# A nanobody interface with a Pectobacterium CN hydrolase domain protein

The starting design is a 119-residue nanobody (VHH) that lays CDR2 and part of its framework against a helix of its target, while CDR3 reaches across the neighboring loops. The target is a CN hydrolase domain-containing protein from Pectobacterium, possibly just one domain of it.

Target sequence: MIIFQPEKETLFYSKRLLHPDEMPFFKQGMQQTTVSVEGKLIVPAICYESLQPIHALEAANLGADLYVTSVAKSSNGVVRAYAHYPEIAREYDMFILMANAVGHADNFICAGQSAIWDREGKLLIQADATHEALLILDTETDKVTIIEKDLLFQS

Starting nanobody: EVQLQESGGGLVQAGGSLRLSCAASGRISSVDGMGWFRQAPGKEREFVAEIMFSGGSTYYADSVKGRFTISRDNAKNTVYLQMNSLKPEDTAVYYCAAFYDGDVDIEYWGQGTQVTVSS

Backbone model:
């Protein structure tokens, strides 16, 4: 995962908790990357590790305000994530932002539905299953906005 | 490949209880979690509950929290759904599912077992 911020150096995050089938082919990341924005701490998570409670616990111990997951999930994978992430949000007192792909990934279709949950596990906003979108959380007001890709290019 | 066989469905009065079982066979070592979905006539299949094999964490749909309990018997490769305080709205075909959460999402499904809750 590559992390860009206005007027700051690019950060890199390597997945820390690998699936057992990934271990023969990939090296675990050694260090949790964090991003601080206006006094809020953001902790990223990659795919499999975002479903591992120990990763979310470590984020909470770092003082995370937001847990941001980057995933590639099918329709049933999204349904399972929608059952998992609200519990993690409540248990560890964090916002959770899931970024899921749309379209073909390997031999399945990613079901989109990127979403944001608040610290109480309430779903604040949800993208559809097929369109690219930008989900925005204002960390001062907790207000959420969605912008579809086609609207981003209109003058 | 993983094969799943459900059992324990049937007819029960509202307020009653049932226990569903799902026996797994085949390449079970490649399964990361097992759970239950259900489908009522004319509706889409919906999530009910899941148990994760690593750590034993459990997850439930809001409509069943506090009434249903998922558990696992590792020695028998069997997952159970204890359903208490059943309502007519719980009437559906209940499907066992197993999931592989590696590089790709892989799903295995049972044939389903009918649960009917009479008022």
């Amino acid at each position: 995962m590559i992390i860009f911020q206005p007027e700051k150096e690019t950060l890199f995050y390597s997945k820390r908790l690998l699936h057992p089938d990934e271990m023969p082919f990939f090296k675990q990341g050694m260090q949790q990357t964090t991003v601080s924005v206006e006094g809020k701490l953001i902790v990223p998570a990659i795919c499999y590790e975002s479903l591992q409670p120990i990763h979310a616990l470590e984020a909470a111990n770092l003082g995370a305000d937001l847990y941001v997951t980057s995933v590639a999930k099918s329709s049933n994978g999204v349904v399972r994530a929608y059952a998992h992430y609200p519990e993690i949000a409540r248990e560890y007192d964090m916002f959770i932002l899931m970024a899921n792909a749309v379209g073909h990934a390997d031999n399945f279709i990613c079901a989109g539905q990127s979403a944001i949950w608040d610290r109480e596990g309430k779903l604040l906003i949800q993208a559809d299953a097929t369109h690219e979108a930008l989900l925005i959380l204002d960390t001062e007001t907790d207000k959420v906005t969605i912008i579809e890709k086609d609207l981003l290019f209109q003058s | 490949e993983v094969q799943l066989q459900e059992s324990g469905g049937g007819l029960v009065q509202a307020g009653g209880s049932l226990r569903l079982s799902c026996a797994a066979s085949g390449r079970i070592s490649s399964v990361d979690g097992m759970g239950w979905f259900r489908q009522a006539p004319g509706k889409e299949r919906e999530f009910v509950a899941e148990i994760m094999f690593s750590g034993g964490s459990t997850y439930y749909a809001d409509s069943v929290k506090g009434r249903f309990t998922i558990s696992r018997d590792n020695a028998k490769n069997t997952v159970y759904l204890q359903m208490n305080s059943l309502k007519p709205e719980d009437t559906a075909v209940y499907y066992c599912a197993a999931f592989y959460d590696g590089d790709v999402d892989i799903e295995y499904w049972g044939q389903g077992t009918q649960v009917t809750v009479s008022s």

None of these binders has been made or tested, and all structures and binding effects are computed. Numbering is sequential along each chain and follows no antibody scheme.

Target Arg80 lies at the center, forming salt bridges with binder Glu50 and Asp101 and resting against binder Phe99. Binder Phe37, Phe47, Met52 and Tyr59 cover the helix around it. Each step mutates the template, meaning the best design so far, and is compared with it.

## CDR3 and the CDR2 face

In step 1, M52Y + D101W + V104F pushes predicted binding sharply downward. Binder Met52 lies against target His84, Val104 against target Asp106 and Phe108, and Asp101 pairs with target Arg80. The variant has no reliable placement, perhaps because three aromatic rings crowd these sites.

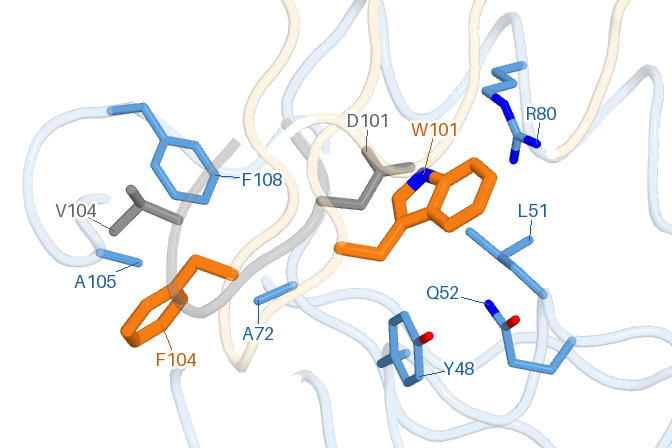
D101W and V104F near target Tyr48, Arg80 and Phe108, with old side chains gray, new ones orange and target residues blue. Throughout, dashed lines are the polar contacts of just the one model drawn; the discussion ignores those that don't recur across predictions.

With Y100R + V104M in step 2, binding is expected to stay about level with the template. Binder Tyr100 contacts target His19 and hydrogen-bonds to Asp21; arginine trades this for a salt bridge with Asp21, apparently an even exchange. Met104 keeps valine's contacts. The template is unchanged.

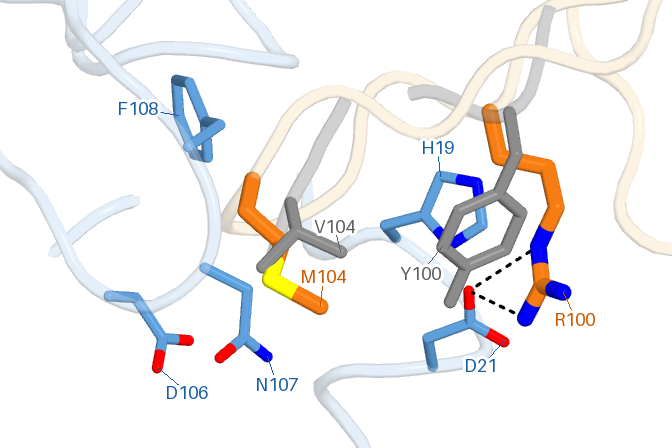
Y100R and V104M with target His19, Asp21, Asp106 and Phe108.

For the S54T + Y59N + D105W variant of step 3, predicted affinity falls steeply. No dependable pose emerges. Binder Ser54 only grazes target Gln52, so the likelier costs are losing the Tyr59 ring from target Ala83, His84 and Glu87, and the Asp105 hydrogen bonds to target Ser74.

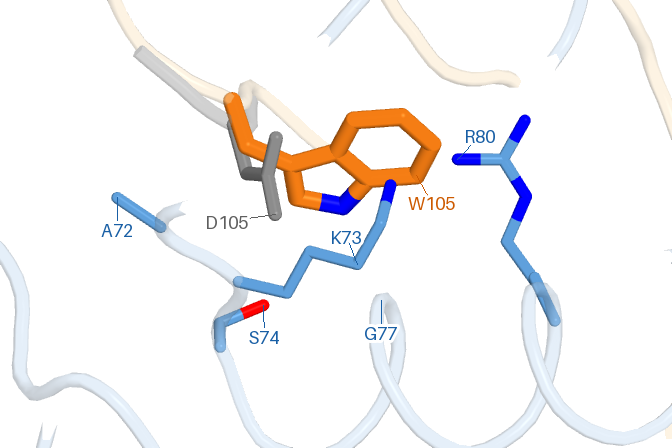
D105W, laid onto the earlier design's pose, near target Lys73, Ser74 and Arg80.

With D32V + E50D + Y59F + D103S introduced in step 4, modelled affinity holds roughly steady. Binder Val32 replaces a hydrogen bond to target His19 with packing against His19 and Tyr48. Asp50 still bonds to target Arg80 and His84, and Phe59 keeps tyrosine's contacts, suggesting that the charge and the ring are what count. Ser103 removes a negative charge near target Glu22. The pose shifts, and the mutations are not kept.

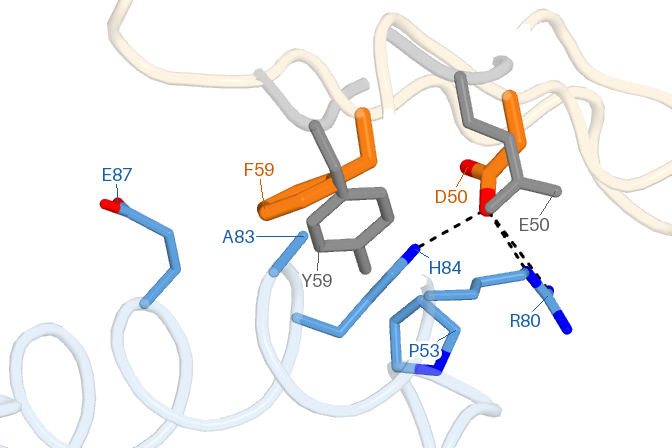
Y59F and E50D with target Arg80, Ala83, His84 and Glu87.

## Around Arg80 and His19

In step 5, the complex with the M52I + S54N + Y100R + D101L variant is predicted to be far weaker than the template's. Its geometry is uncertain. Binder Arg100 was tolerated earlier, so suspicion falls on the rest, notably branched Ile52 beside target His84 and the removal of a charge partner for target Arg80.

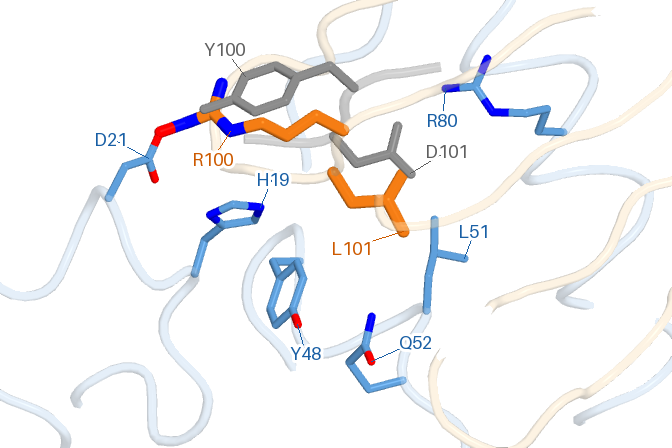
D101L and Y100R near target Asp21, Tyr48 and Arg80.

Step 6, F99W + D101Q, drives predicted binding far down. Both binder positions meet target Arg80 in the template: tryptophan enlarges the ring beside it, and glutamine cannot form a salt bridge. Without a credible pose, the two effects cannot be separated.

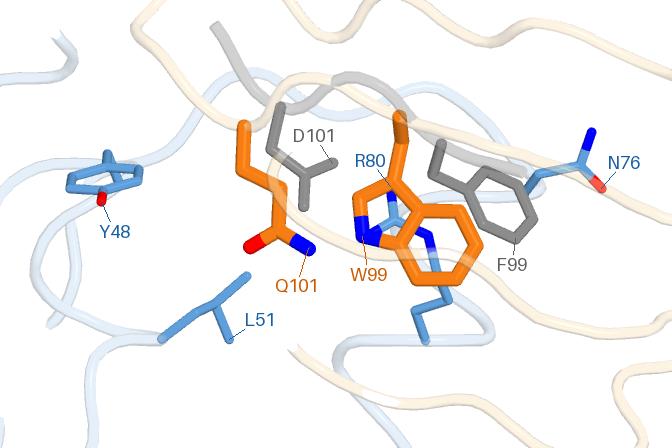
D101Q and F99W near target Tyr48, Asn76 and Arg80.

With D32E + S54P in step 7, binding is expected to decrease greatly. The nanobody finds no settled position. Glutamate may overreach the hydrogen bond from binder Asp32 to target His19, or proline may distort the CDR2 backbone.

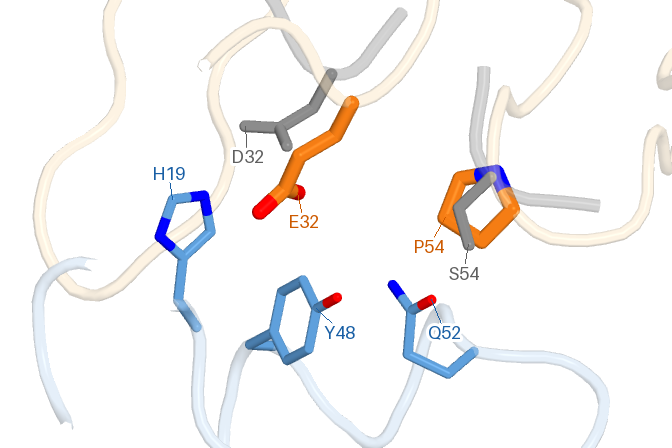
D32E and S54P near target His19, Tyr48 and Gln52.

For E50Q + Y59L + D101E + D103S, step 8, computed affinity drops a long way. No pose is trustworthy. Binder Ser103 was accommodated in step 4, but here both acids facing target Arg80 change, one neutralized and one lengthened, and position 59 loses its ring.

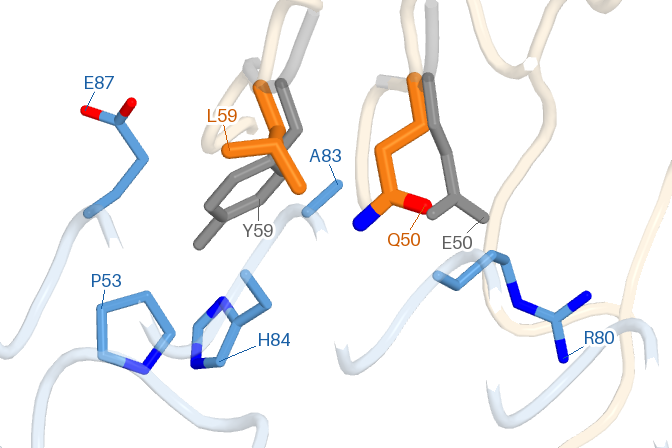
Y59L and E50Q near target Arg80, Ala83, His84 and Glu87.

## CDR3 and the Ser74 loop

With G102A + V104Y + D105G introduced in step 9, predicted affinity falls heavily. The model cannot place this variant with confidence. Binder Gly105 has no side chain to bond to target Ser74, and Tyr104 adds bulk where valine met target Phe108. Replacing Gly102, which brushes target His19, may also alter the loop's shape.

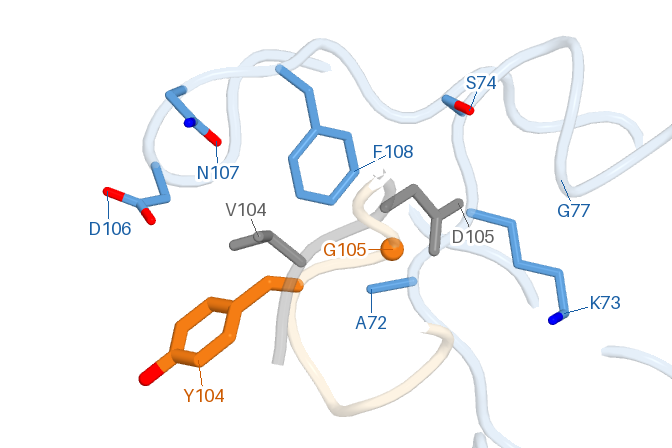
D105G and V104Y near target Ser74, Asp106 and Phe108.

The complex with the M52Y + S57M + D105L + E107N variant, step 10, is predicted to be much looser than the template's. Its arrangement is unresolved. Binder Asp105 and Glu107 hydrogen-bond to target Ser74 and Asn76, and losing both acids plausibly loosens this edge. The larger CDR2 side chains near target His84 and Pro53 could also contribute.

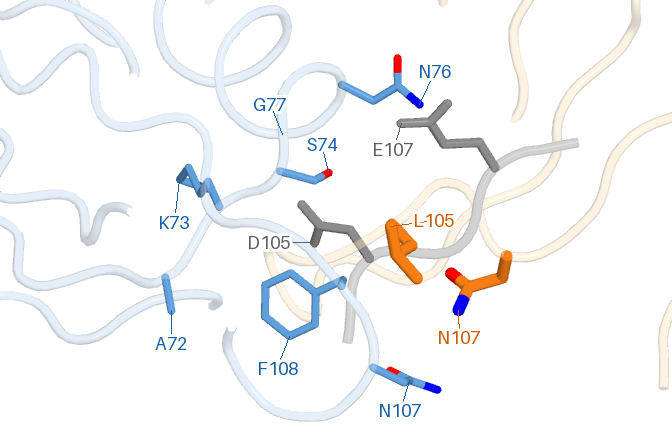
D105L and E107N near target Lys73, Ser74 and Asn76.

In step 11, E50K + S54E + Y59F + G102S sends predicted binding steeply downward. No convincing pose remains. Binder Phe59 was tolerated before, whereas Lys50 puts a positive charge where an acid paired with target Arg80. Repulsion is a reasonable inference, though the other mutations may share the cost.

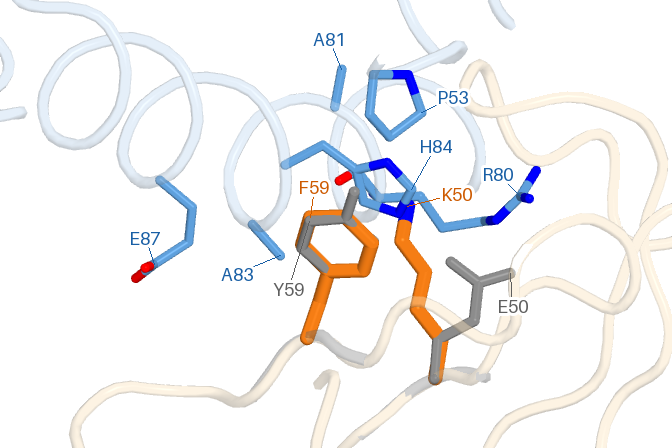
Y59F and E50K, laid onto the earlier design's pose, near target Arg80, His84 and Glu87.

With G33S + Y100R + V104M + D105E in step 12, binding is expected to increase over the template. Binder Ser33 adds a hydrogen bond to target Arg80, where glycine made no steady contact. Glu105 gives up aspartate's bonds to target Ser74, but its longer side chain forms salt bridges with Lys73 and Arg80. Arg100 again pairs with target Asp21. Since Y100R + V104M alone was neutral, the gain probably involves Ser33, Glu105 or both. This variant becomes the template.

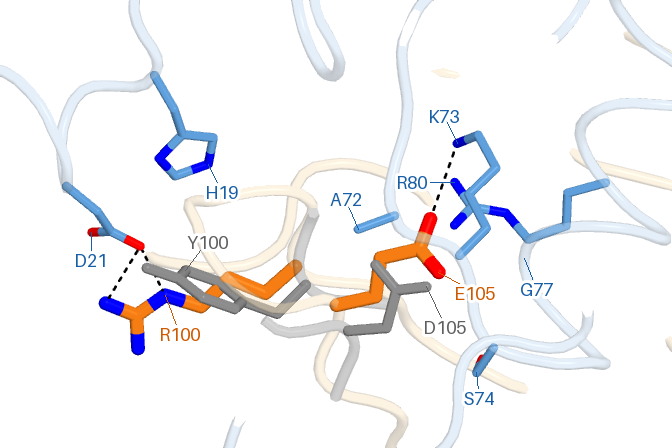
D105E and Y100R with target Asp21, Lys73, Ser74 and Arg80.

## CDR1 and the middle of CDR3

For D32L + S33G, step 13, predicted affinity falls far below the template's. The binder loses the side chains that hydrogen-bond to target His19 and Arg80, and its placement becomes unreliable. The starting design docked with Gly33, which casts more suspicion on Leu32. Valine was tolerated there, so size or shape may matter more than polarity.

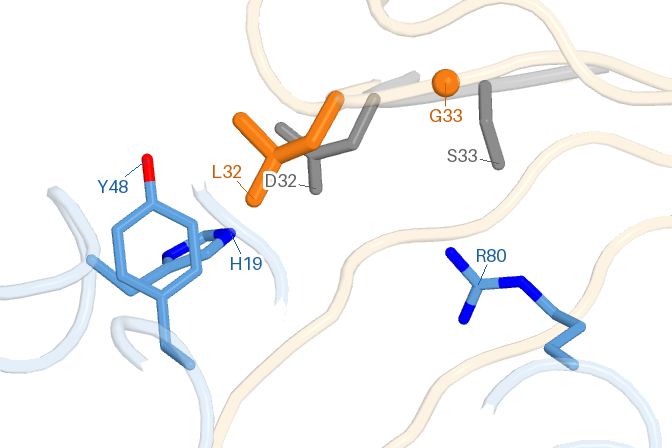
D32L and S33G near target His19, Tyr48 and Arg80.

With S57V + G102N introduced in step 14, modelled affinity rises. Binder Val57, like serine, only skims target Pro53. Asn102 lies against target His19 and Asp21, which glycine scarcely reached, and hydrogen-bonds to Asp21. That makes it the likelier contributor, although binder Glu105 loses its bridge to target Arg80. Both mutations enter the template.

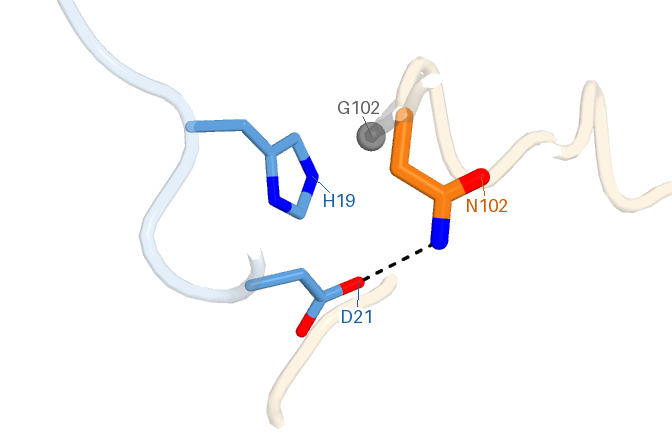
G102N with target His19 and Asp21.

In step 15, the complex with the S54N + D101L variant is predicted to be about as tight as the template's. Binder Asn54 reaches target Gln52 with a hydrogen bond. Leu101 gives up the salt bridge to target Arg80 and contact with Leu51, settling against Tyr48, while binder Ser33 also releases Arg80. Gains and losses seem to cancel, and the template stays. Both mutations appeared in step 5, so their companions or the earlier background presumably mattered there.

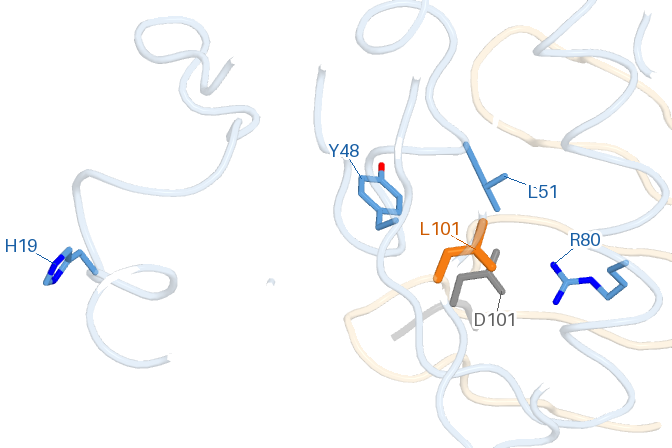
D101L with target Tyr48, Leu51 and Arg80.

Step 16, S54N + D101L + N102T, moves predicted binding upward. Only binder Thr102 distinguishes it from step 15, so threonine makes the difference in this setting. It contacts target His19 and Asp21 without asparagine's hydrogen bond, while binder Asp103 gains a salt bridge to target Lys15 and contact with Cys47. The branched side chain may seat the loop more favorably. All three mutations are carried forward.

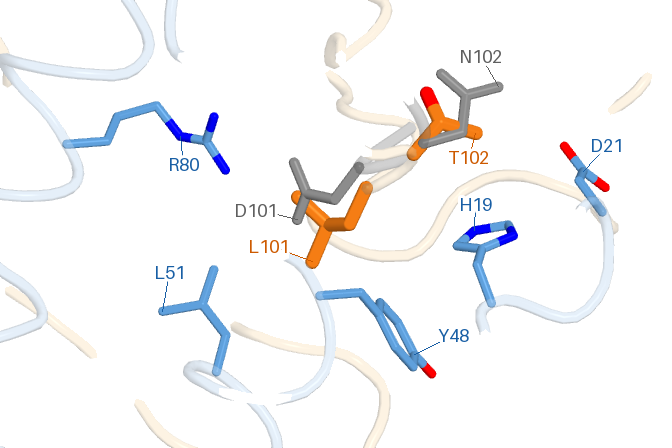
D101L and N102T with target His19, Asp21, Tyr48 and Arg80.

With R100M + L101F + T102V + E107D in step 17, binding is expected to decrease markedly. Binder Met100 loses the salt bridge to target Asp21, and Val102 keeps His19 but also loses Asp21. The shorter Asp107 still bonds to target Asn76 but no longer to Ser74. Phe101 spreads over target Tyr48, Leu51 and Arg80, which apparently does not repay the lost polar contacts. The template stands.

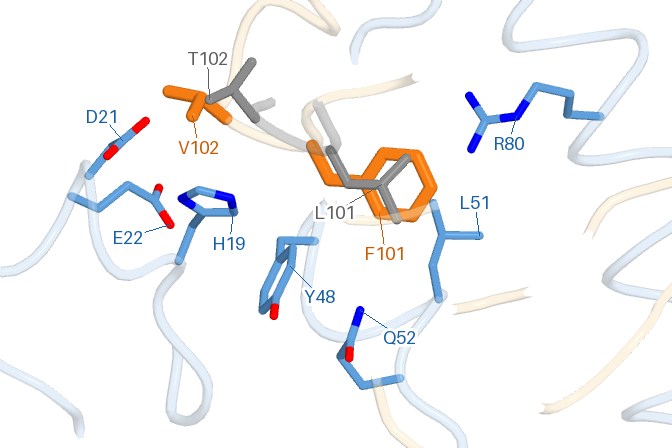
L101F and T102V with target His19, Asp21, Tyr48, Leu51 and Arg80.

For D32T + D103I, step 18, predicted affinity falls sharply. Binder Thr32 preserves the hydrogen bond to target His19 and adds contact with Tyr48. Ile103 touches target Phe26 and relieves the like-charge pairing with Glu22, but forfeits Lys15 and Cys47. That lost salt bridge is a plausible cause, though binder Met52 also leaves target His84. Serine was tolerated at 103 in a background that lacked the bridge.

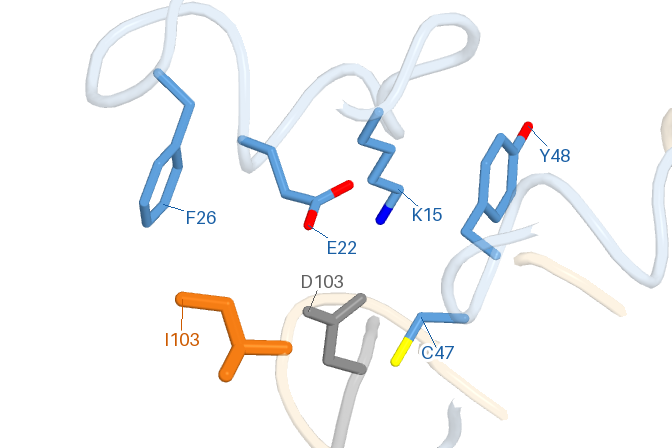
D103I near target Lys15, Glu22, Phe26 and Cys47.

## The whole interface

The best design is that of step 16, G33S + S54N + S57V + Y100R + D101L + G102T + V104M + D105E relative to the start. It is predicted to bind far better than the starting nanobody, with a confidently modelled interface.

Final nanobody: EVQLQESGGGLVQAGGSLRLSCAASGRISSVDSMGWFRQAPGKEREFVAEIMFNGGVTYYADSVKGRFTISRDNAKNTVYLQMNSLKPEDTAVYYCAAFRLTDMEIEYWGQGTQVTVSS

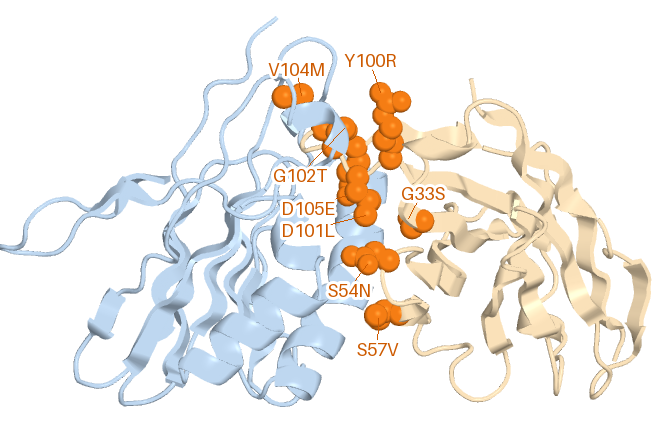
The final complex, target pale blue and binder pale orange, with side chains that differ from the start as orange spheres.

## What the target wants

The predictions favor surrounding target Arg80 with acids at binder positions 50 and 105 and phenylalanines at 37, 47 and 99. Along the same helix, they favor an aromatic ring at 59, methionine at 52 against target His84, and lysine at 65 opposite target Glu87.

In CDR3, the favored pattern is largely one of matched polar partners: binder Arg100 for target Asp21, Asp103 for Lys15, Glu105 for Lys73, and Glu107 for Ser74 and Asn76. Between them, binder Thr102 fits against target His19 and Asp21, Leu101 against Tyr48, and Met104 against Phe108. At the margins, binder Asp32 and Asn54 hydrogen-bond to target His19 and Gln52.

The predictions argue against removing or reversing the charge at binder position 50, losing the ring at 59, placing aromatic bulk at 52, 101 or 104, and trading CDR3's polar contacts for hydrophobic ones. These warnings come from combined mutations, so each is an inference, and a residue's value can depend on its neighbors.